# Fitting a helical minibinder to a RinA family phage regulator

The surface that the binder covers on this RinA family phage transcriptional regulator is mostly helical. At one end lies a hydrophobic patch of leucine, valine, threonine and aromatic side chains. A nonpolar strip leads from it to a more polar region, where glutamates lie alongside basic residues. The binder, 65 residues long, lays two helices across this ground.

Target sequence: MTKEQLKKYRGWKQNIGILEKEISNMLGETVHDFGHDYSKGFKKVVHLDGFNQELYERRLKKLSELEARIRKVESWIESIEDDRLRFVIRSRYTEDRTWRWIARKLGNVSEEYVRIVIHDRSFEKK

Starting binder sequence: SKEEEERKRREEKVKNLRQQRKKVEKKIREYQKQPPSFANEKLIEFYMMILSAIVDLILRIKRRM

Computed backbone of the complex, before any changes:
């Protein structure tokens, strides 16, 4: 796992939220529109043809891809054996905490110690 | 906290989807009471697909909570 991949986690979470809303809107529009028009036979048929299944499937496929990326990052973080390092990485990249907040929670360490000694040094070796 | 705000937003999304699910279920029951016809069967099939999609989205959101 690289710093570049970890930095993308938040963007992937944001895009998941957008896709969830987009898919929910597609489903709600179809239910809402068809519900109002079912008393009229001709309009029922027209609205049934209006659901964009191809767009829905594309959005669902993209949602699944992002979910897999998120799961990979989260699983890697939870696999970190060192409790302090795991806490630092989780706090920084999945919860968007500052180095100051992290240092305060650990206690008796500076922001620079957290950033340089705990975090940066962990990425120097593969 | 930010985590509580995210959880609250996800709970609201689930609540809205559950309301949509109820509307779809009602529509399916309404068409099931009508005599069989090609048009009626297609409407039932469509709403069954939409219902499945709503349930799937709910489960995806709840898995990340």
């Amino acid at each position: 796992m690289t710093k570049e991949q970890l930095k993308k986690y938040r963007g992937w979470k944001q895009n998941i939220g957008i896709l969830e809303k987009e898919i929910s809107n597609m489903l709600g529009e179809t239910v809402h529109d068809f519900g109002h028009d079912y008393s009229k036979g001709f309009k029922k048929v027209v609205h049934l043809d209006g659901f964009n299944q191809e767009l829905y499937e594309r959005r669902l496929k993209k949602l699944s891809e992002l979910e897999a990326r998120i799961r990979k990052v989260e699983s890697w973080i939870e696999s970190i054996e060192d409790d302090r390092l795991r806490f630092v990485i989780r706090s920084r990249y999945t919860e968007d905490r500052t180095w100051r907040w992290i240092a305060r929670k650990l206690g008796n360490v500076s922001e620079e110690y957290v950033r340089i000694v705990i975090h940066d040094r962990s990425f120097e070796k593969k | 906290s930010k985590e509580e705000e995210e959880r609250k937003r996800r709970e609201e999304k689930v609540k809205n989807l559950r309301q949509q699910r109820k509307k779809v279920e009602k529509k399916i029951r309404e068409y099931q009471k009508q005599p069989p016809s090609f048009a009626n069967e297609k409407l039932i099939e469509f709403y069954m697909m939409i219902l499945s999609a709503i349930v799937d989205l709910i489960l995806r959101i709840k898995r990340r909570m």

The binder's second helix supplies most of the packing. Its Phe46, Ile50, Ala53 and Ile54 cover the patch formed by the target's Leu27, Thr30, Leu48, Phe51 and Tyr56. Farther along, its Leu57 rests on the strip, and its Arg60 and Arg64 reach the target's glutamates. The first helix runs past the target's Glu20, Ser24 and Val31.

All structures here are predicted, and designs are ranked by a computational score, not by experiment. Every edit is to the binder, and each variant is made from and compared with the best design so far. In the close-ups, old side chains are gray, new ones orange and target residues blue.

## Ile61 to valine

Ile61, near the end of the second helix, packed against the target's Glu20. Valine keeps its branched shape but is one carbon shorter.

The variant ranked far below the starting design, and no confident pose was predicted. Slightly thinner packing on the glutamate may matter in this particular sequence, but the contacts do not explain so large a response to so small a change.

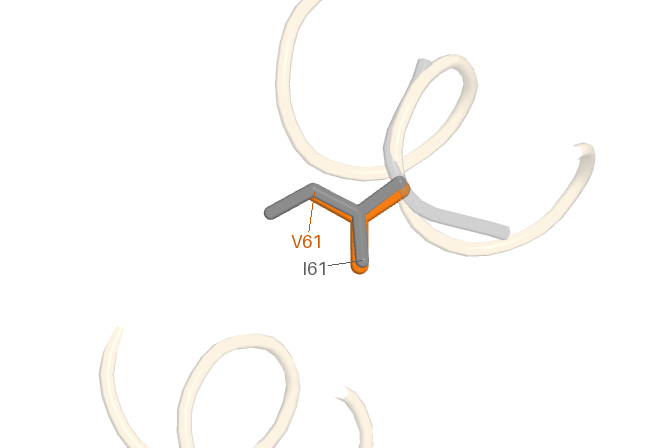
Position 61 as isoleucine and valine, with the old binder laid onto the new pose and no target residue near enough to draw. Here and below, any dashes link polar atoms that lie close in one sampled model; the text goes by what most predictions agree on, which may be fewer bonds.

## Arg60 to glutamine

The binder's Arg60 packed on the target's Leu60, hydrogen bonded to its Ser64 and formed a salt bridge with its Glu67. It was replaced by glutamine.

This design ranked far worse and had no reliable placement on the target. Glutamine can still donate hydrogen bonds, but it is shorter and uncharged. The site probably favors arginine's combination of a long aliphatic stem and a positive tip.

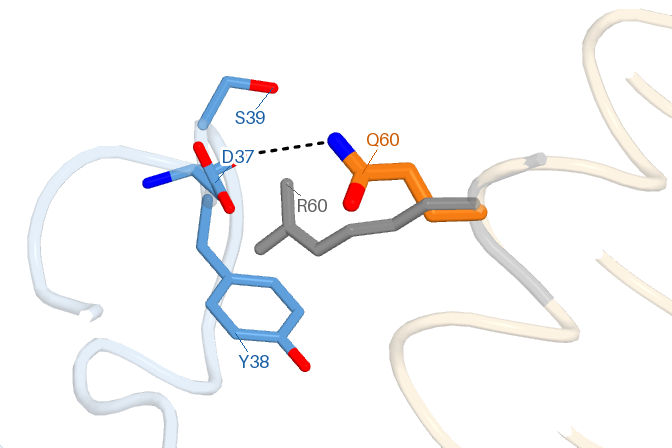
Glutamine replacing Arg60, with the old binder laid onto the new pose and the target's Asp37, Tyr38 and Ser39 shown.

## Leu57 to tyrosine

Leu57 lay on the strip made by the target's Glu20, Ile23 and Ser24. Tyrosine puts a rigid ring and a hydroxyl group in its place.

The ranking fell sharply, and the prediction gave no confident pose. Leucine's compact fork is well suited to nestling between side chains on a helix face, and the longer ring may be hard to accommodate without pushing the helices apart.

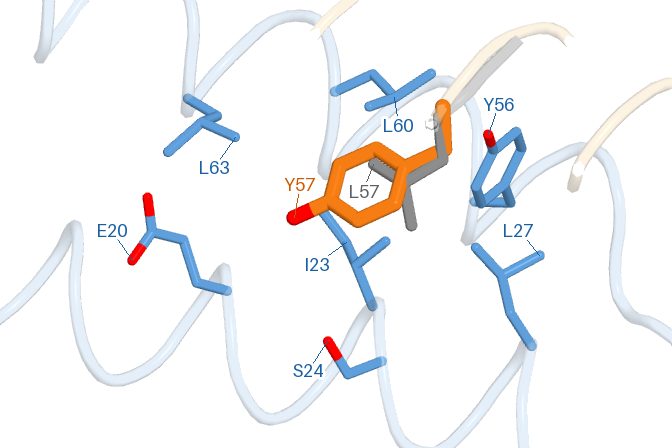
Tyrosine replacing Leu57, with the old binder laid onto the new pose, among the target's Glu20, Ile23, Ser24, Leu27, Tyr56, Leu60 and Leu63.

## Ile50 to phenylalanine

Ile50 sat in the middle of the hydrophobic patch, touching the target's Leu27, Thr30 and Phe51. Phenylalanine keeps the position nonpolar while making it larger and flatter.

The variant ranked far lower. Its pose was uncertain, so no new contacts can be trusted. A site already enclosed by target side chains probably selects for shape as well as hydrophobicity, leaving little room for a ring.

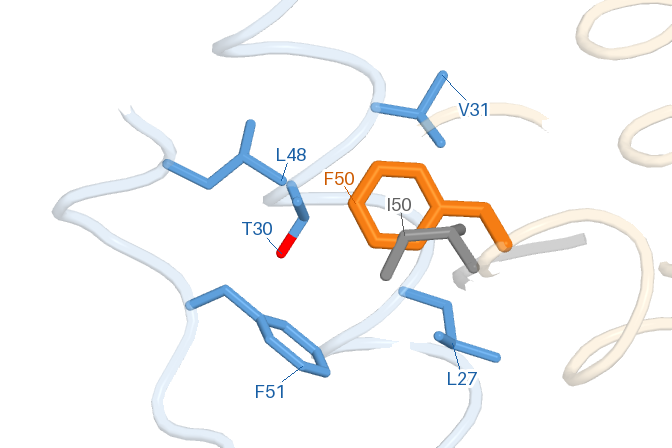
Phenylalanine replacing Ile50, beside the target's Leu27, Thr30, Val31, Leu48 and Phe51.

## Tyr31 to isoleucine, Ile54 and Arg60 to leucine

Tyr31, on the first helix, had no steady target contact. Ile54 packed on the target's Leu27, and Arg60 reached the target's Leu60, Ser64 and Glu67.

Together the substitutions ranked far worse, with no confident pose. Leucine at 60 can form neither the hydrogen bond nor the salt bridge, a plausible cause given the glutamine result. The other two edits may also have contributed.

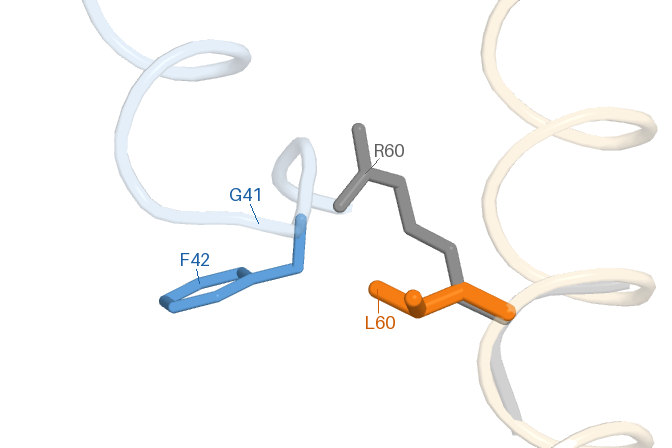
Leucine replacing Arg60, with the old binder laid onto the new pose and the target's Gly41 and Phe42 shown.

## Glu30 to tyrosine

Glu30, late in the first helix, made no steady contact with the target. Changing it to tyrosine exchanges a negative charge for an aromatic ring.

This variant ranked far better and became the best so far. Tyr30 made no steady target contact either, but new contacts appeared elsewhere. The binder's Glu6 formed a salt bridge with the target's Lys13, its Lys27 packed on the target's Val31, and its Arg60 extended its packing to the target's Leu63. The effect seems indirect, perhaps through how the binder's helices settle, and the contacts do not reveal its cause.

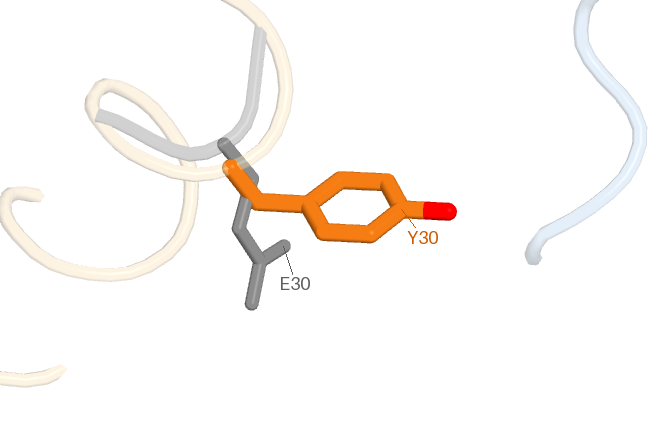
Tyrosine replacing Glu30, with no target residue near enough to draw.

## Phe46 to tyrosine, Ala53 to leucine, Arg64 to glutamate

Phe46 packed among the target's Thr30, Leu48 and Phe51, while Ala53 lay against its Leu27 and Tyr56. The binder's Arg64 formed salt bridges with the target's Glu20 and Glu67.

The combination ranked far below the Tyr30 design and could not be placed with confidence. Each change carries a possible cost: a hydroxyl in a nonpolar patch, extra bulk at a close approach, and a negative charge facing glutamates. Their shares cannot be separated.

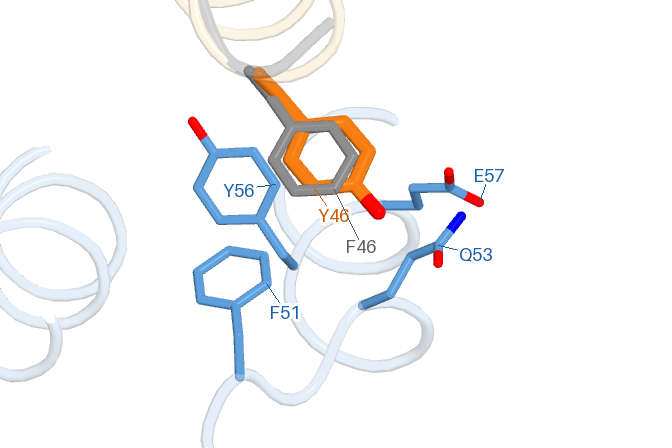
Tyrosine replacing Phe46, with the old binder laid onto the new pose, near the target's Phe51, Gln53, Tyr56 and Glu57.

## Arg60 to methionine

In the Tyr30 design, Arg60 packed on the target's Leu60 and Leu63 while keeping its bonds to the target's Ser64 and Glu67. Methionine offers a similarly flexible stem without the charged end.

It ranked far worse. The binder adopted a different pose, in which Met60 had no steady partner. Since neither polar glutamine nor nonpolar methionine stood in for arginine, the position probably depends on reach and charge together.

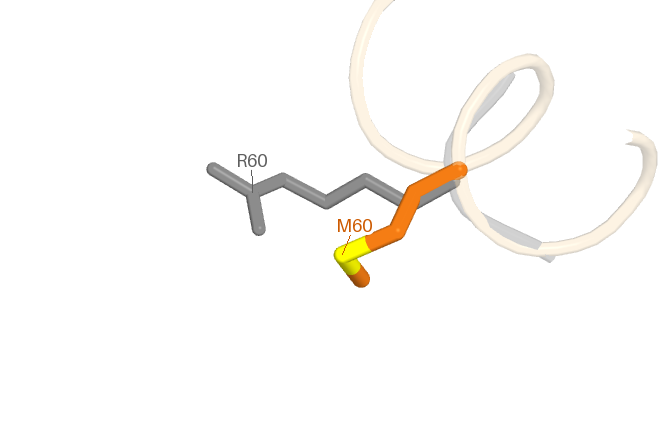
Methionine replacing Arg60, with the old binder laid onto the new pose and no target residue within drawing range.

## Arg64 to methionine

Arg64, the binder's next-to-last residue, paired with the target's Glu20 and Glu67. Here it alone was changed, to methionine.

The design dropped far down the ranking. The pose changed, and Met64 found no lasting contact. Methionine cannot form salt bridges and is a poor hydrogen bonding partner, so it may offer this polar region nothing in exchange for what was removed.

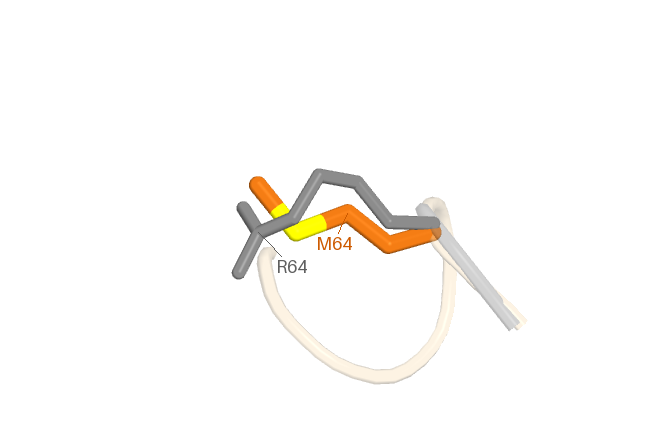
Methionine replacing Arg64, with the old binder laid onto the new pose and no target residue near enough to draw.

## Leu17 to arginine, Ala53 to isoleucine, Arg64 to valine

Leu17, on the first helix, packed on the target's Ser24. Ala53 fitted against the target's Leu27 and Tyr56, and Arg64 paired with the glutamates.

This variant ranked far worse. In its altered pose, Arg17 and Val64 had no steady contacts, and Ile53 only grazed the target's His47. Crowding at 53, lost polar bonds at 64 or a charge in the packing site at 17 could each have displaced the binder.

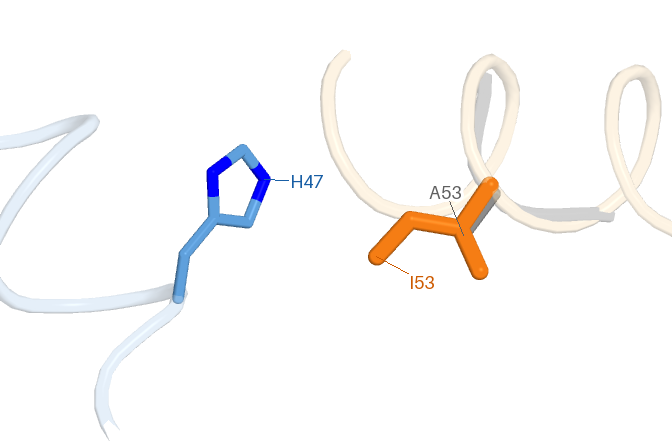
Isoleucine replacing Ala53, with the old binder laid onto the new pose and the target's His47 shown.

## Ala53 to phenylalanine

Ala53 touched the target's Leu27 and Tyr56 with only a methyl group. Phenylalanine extends that methyl with a full aromatic ring.

The single change ranked far lower and left no confident pose. An alanine at an interface can mark either a gap to fill or a place where the proteins already meet closely. This result suggests the latter, as do the variants carrying leucine or isoleucine here.

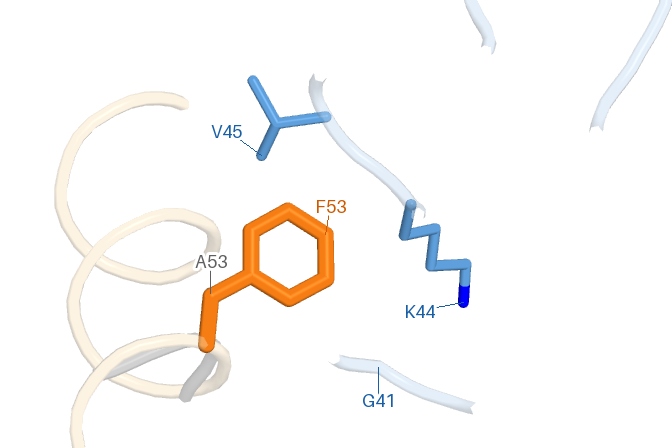
Phenylalanine replacing Ala53, with the old binder laid onto the new pose, near the target's Gly41, Lys44 and Val45.

## Asn40 to tyrosine, Phe46 to valine, Ile61 to lysine

Asn40, early in the second helix, had no steady target contact. Phe46 covered the target's Thr30, Leu48 and Phe51, and Ile61 rested on its Glu20.

The result ranked far worse, without a dependable pose. Valine is probably too small to span the surface that the phenylalanine ring covered. Lysine could in principle pair with the target's Glu20, but its effect cannot be judged apart from the other edits.

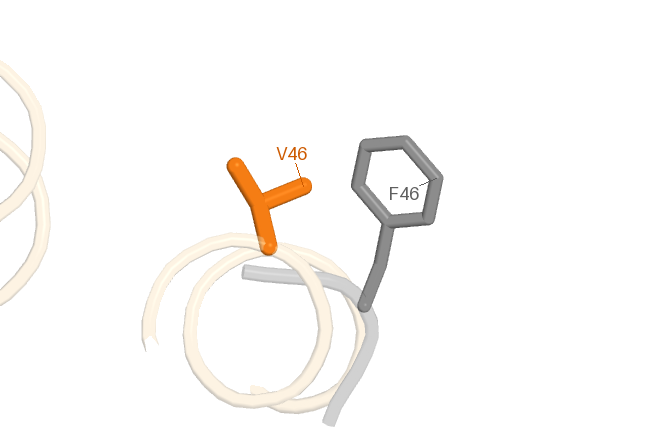
Valine replacing Phe46, with the old binder laid onto the new pose and no target residue close enough to appear.

## Lys23 to asparagine, Leu57 to alanine, Ile61 to arginine

All three original side chains made packing contacts: Lys23 on the target's Val31, Leu57 on its Glu20, Ile23 and Ser24, and Ile61 on its Glu20.

The variant ranked far lower. The binder lay differently, and none of the new residues touched the target steadily. Shortening positions 23 and 57 removes nonpolar surface from both helices, which may explain the move. Arg61 formed no compensating salt bridge.

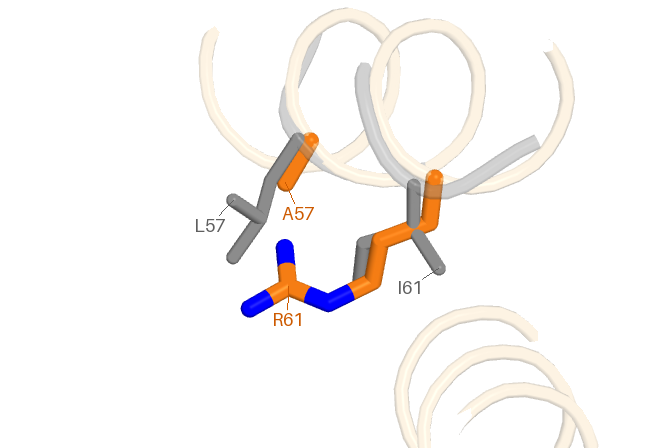
Alanine replacing Leu57 and arginine replacing Ile61, with the old binder laid onto the new pose and no target residue near enough to draw.

## Glu6 to tryptophan, Gln20 to alanine, Lys27 to glutamate

These edits all fall on the first helix. Glu6 formed a salt bridge with the target's Lys13, Gln20 hydrogen bonded to the target's Ser24, and Lys27 packed on the target's Val31.

The design ranked far worse. Trp6 packed on the target's Lys13 and Ala20 on its Val31, while Glu27 barely reached its Gly35 and His36. The binder's Arg64 gained packing on the target's Ile16, but Arg60 lost the target's Leu63, and the binder's Lys2 approached the like-charged target Arg10. The new packing apparently did not repay the lost polar bonds and other changes, though no one edit can be blamed.

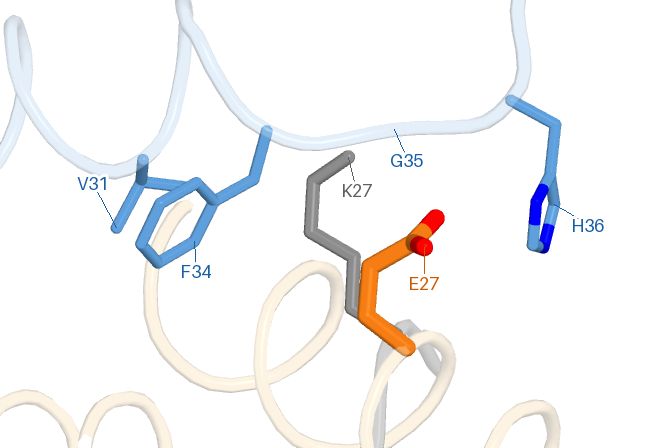
Glutamate replacing Lys27, beside the target's Val31, Phe34, Gly35 and His36.

## Lys13 to histidine, Ile54 to tryptophan, Leu57 to isoleucine

The binder's Lys13 hydrogen bonded to the backbone of the target's Gly17 and formed a salt bridge with its Glu20. Ile54 packed on the target's Leu27, and Leu57 lay on the adjoining strip.

This set ranked far lower. The pose was different, with no steady contacts at any edited position. Tryptophan's bulk is a reasonable suspect in so closely packed a region, but histidine's shorter reach and the shifted branch at 57 may matter too.

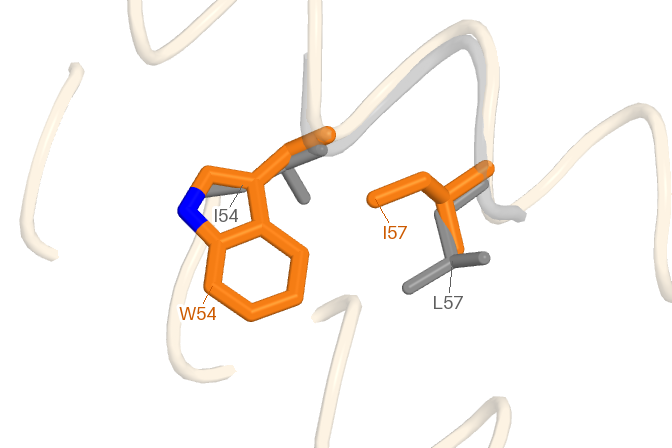
Isoleucine replacing Leu57 and tryptophan replacing Ile54, with the old binder laid onto the new pose and no target residue within drawing range.

## Lys13 to leucine, Ile61 to valine, Arg64 to glutamine

These binder positions surround the target's Glu20. Lys13 and Arg64 formed salt bridges with it, and Ile61 packed on it. Lys13 also bonded to the target's Gly17 backbone, and Arg64 to the target's Glu67.

The combination ranked better and replaced the Tyr30 design as the best so far. Leu13 and Val61 both packed on the target's Glu20, while Gln64 hydrogen bonded to the target's Lys13 and packed on its Ile16. The binder's Arg9 took up a salt bridge with that same Glu20, and its Leu43 gained packing on the target's Leu48.

Elsewhere, the binder's Glu3 moved away from the like-charged target Glu95, although its Lys2 neared the target's Arg10. The binder's Glu6 lost its salt bridge, and Leu57 no longer touched the target's Glu20.

The glutamate may be well served by nonpolar packing along its stem and a charge supplied from farther up the first helix. No single edit can take the credit. Valine at 61 ranked far worse alone in the starting design, so its effect evidently depends on the surrounding sequence.

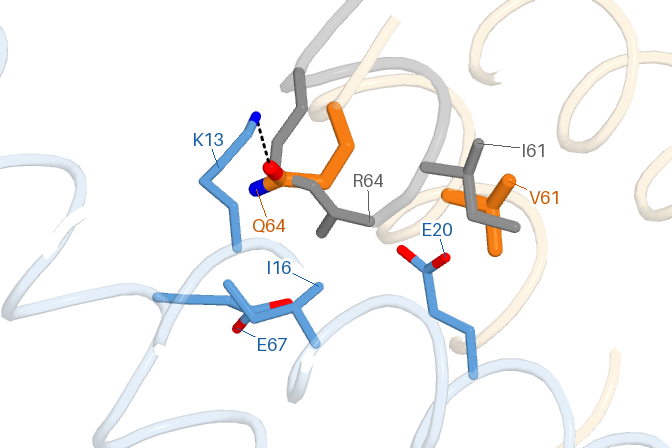
Glutamine replacing Arg64 and valine replacing Ile61, with the target's Lys13, Ile16, Glu20 and Glu67.

## Leu13 to alanine

Leu13 packed on the target's Glu20. Alanine keeps the position nonpolar and favorable for a helix, but cuts the side chain to a methyl group.

The variant ranked far worse. Ala13 made no steady contact, the pose shifted, and the binder's Arg9 lost its salt bridge to the target's Glu20. The binder's Lys2 and Arg10 also moved away from like charges on the target, but that relief was evidently not enough. Position 13 probably needs enough length to reach the glutamate and hold the first helix in place.

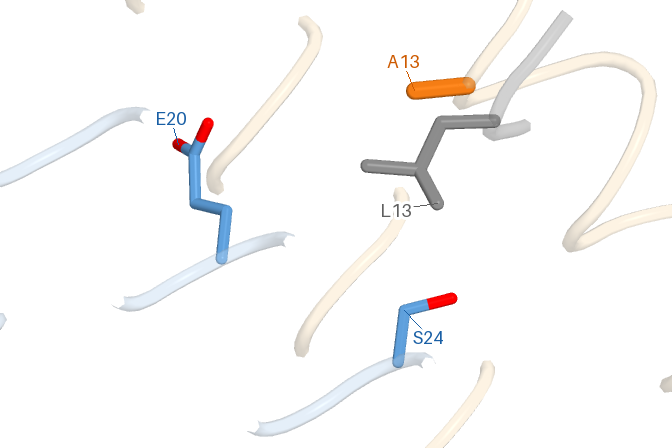
Alanine replacing Leu13, beside the target's Glu20 and Ser24.

## What this target wants from a binder

The best design overall carries Leu13, Tyr30, Val61 and Gln64. It ranked far better than the start, and its predicted interface is confident.

Final binder sequence: SKEEEERKRREELVKNLRQQRKKVEKKIRYYQKQPPSFANEKLIEFYMMILSAIVDLILRVKRQM

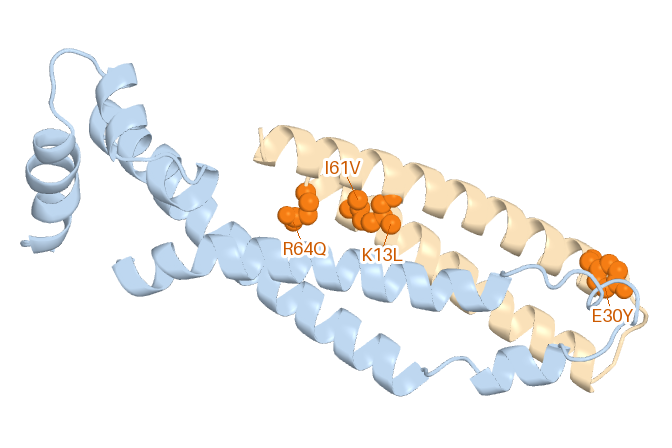
The whole final complex, with the target pale blue, the binder pale orange and the side chains that differ from the start as orange spheres.

The predictions favor a closely fitted nonpolar face on the binder's second helix: phenylalanine at 46, medium aliphatic side chains at 50, 54 and 57, and alanine at 53. These cover the target from Ile23 and Leu27 across to Leu48, Phe51 and Tyr56. Aromatic rings at binder positions 50, 53 and 57 each ranked far worse on their own, whereas the preferences at 46 and 54 rest on combined edits.

At the polar end, the predictions favor arginine at 60, with its stem on the target's Leu60 and its tip at the target's Ser64 and Glu67. Position 64 appears to need a side chain that can make polar bonds, either arginine or, in the right company, glutamine. In the best design, the binder's Leu13 and Val61 pack on the target's Glu20 while its Arg9 and Arg10 supply the countercharge. Its Gln20, Lys23, Val24 and Lys27 gather around the target's Val31, and tyrosine is favored over glutamate at 30 despite having no steady target contact.

The changes to avoid are added bulk in the middle of the second helix, loss of the arginine at 60, a nonpolar or acidic residue at 64, and a side chain at 13 too short to reach the target.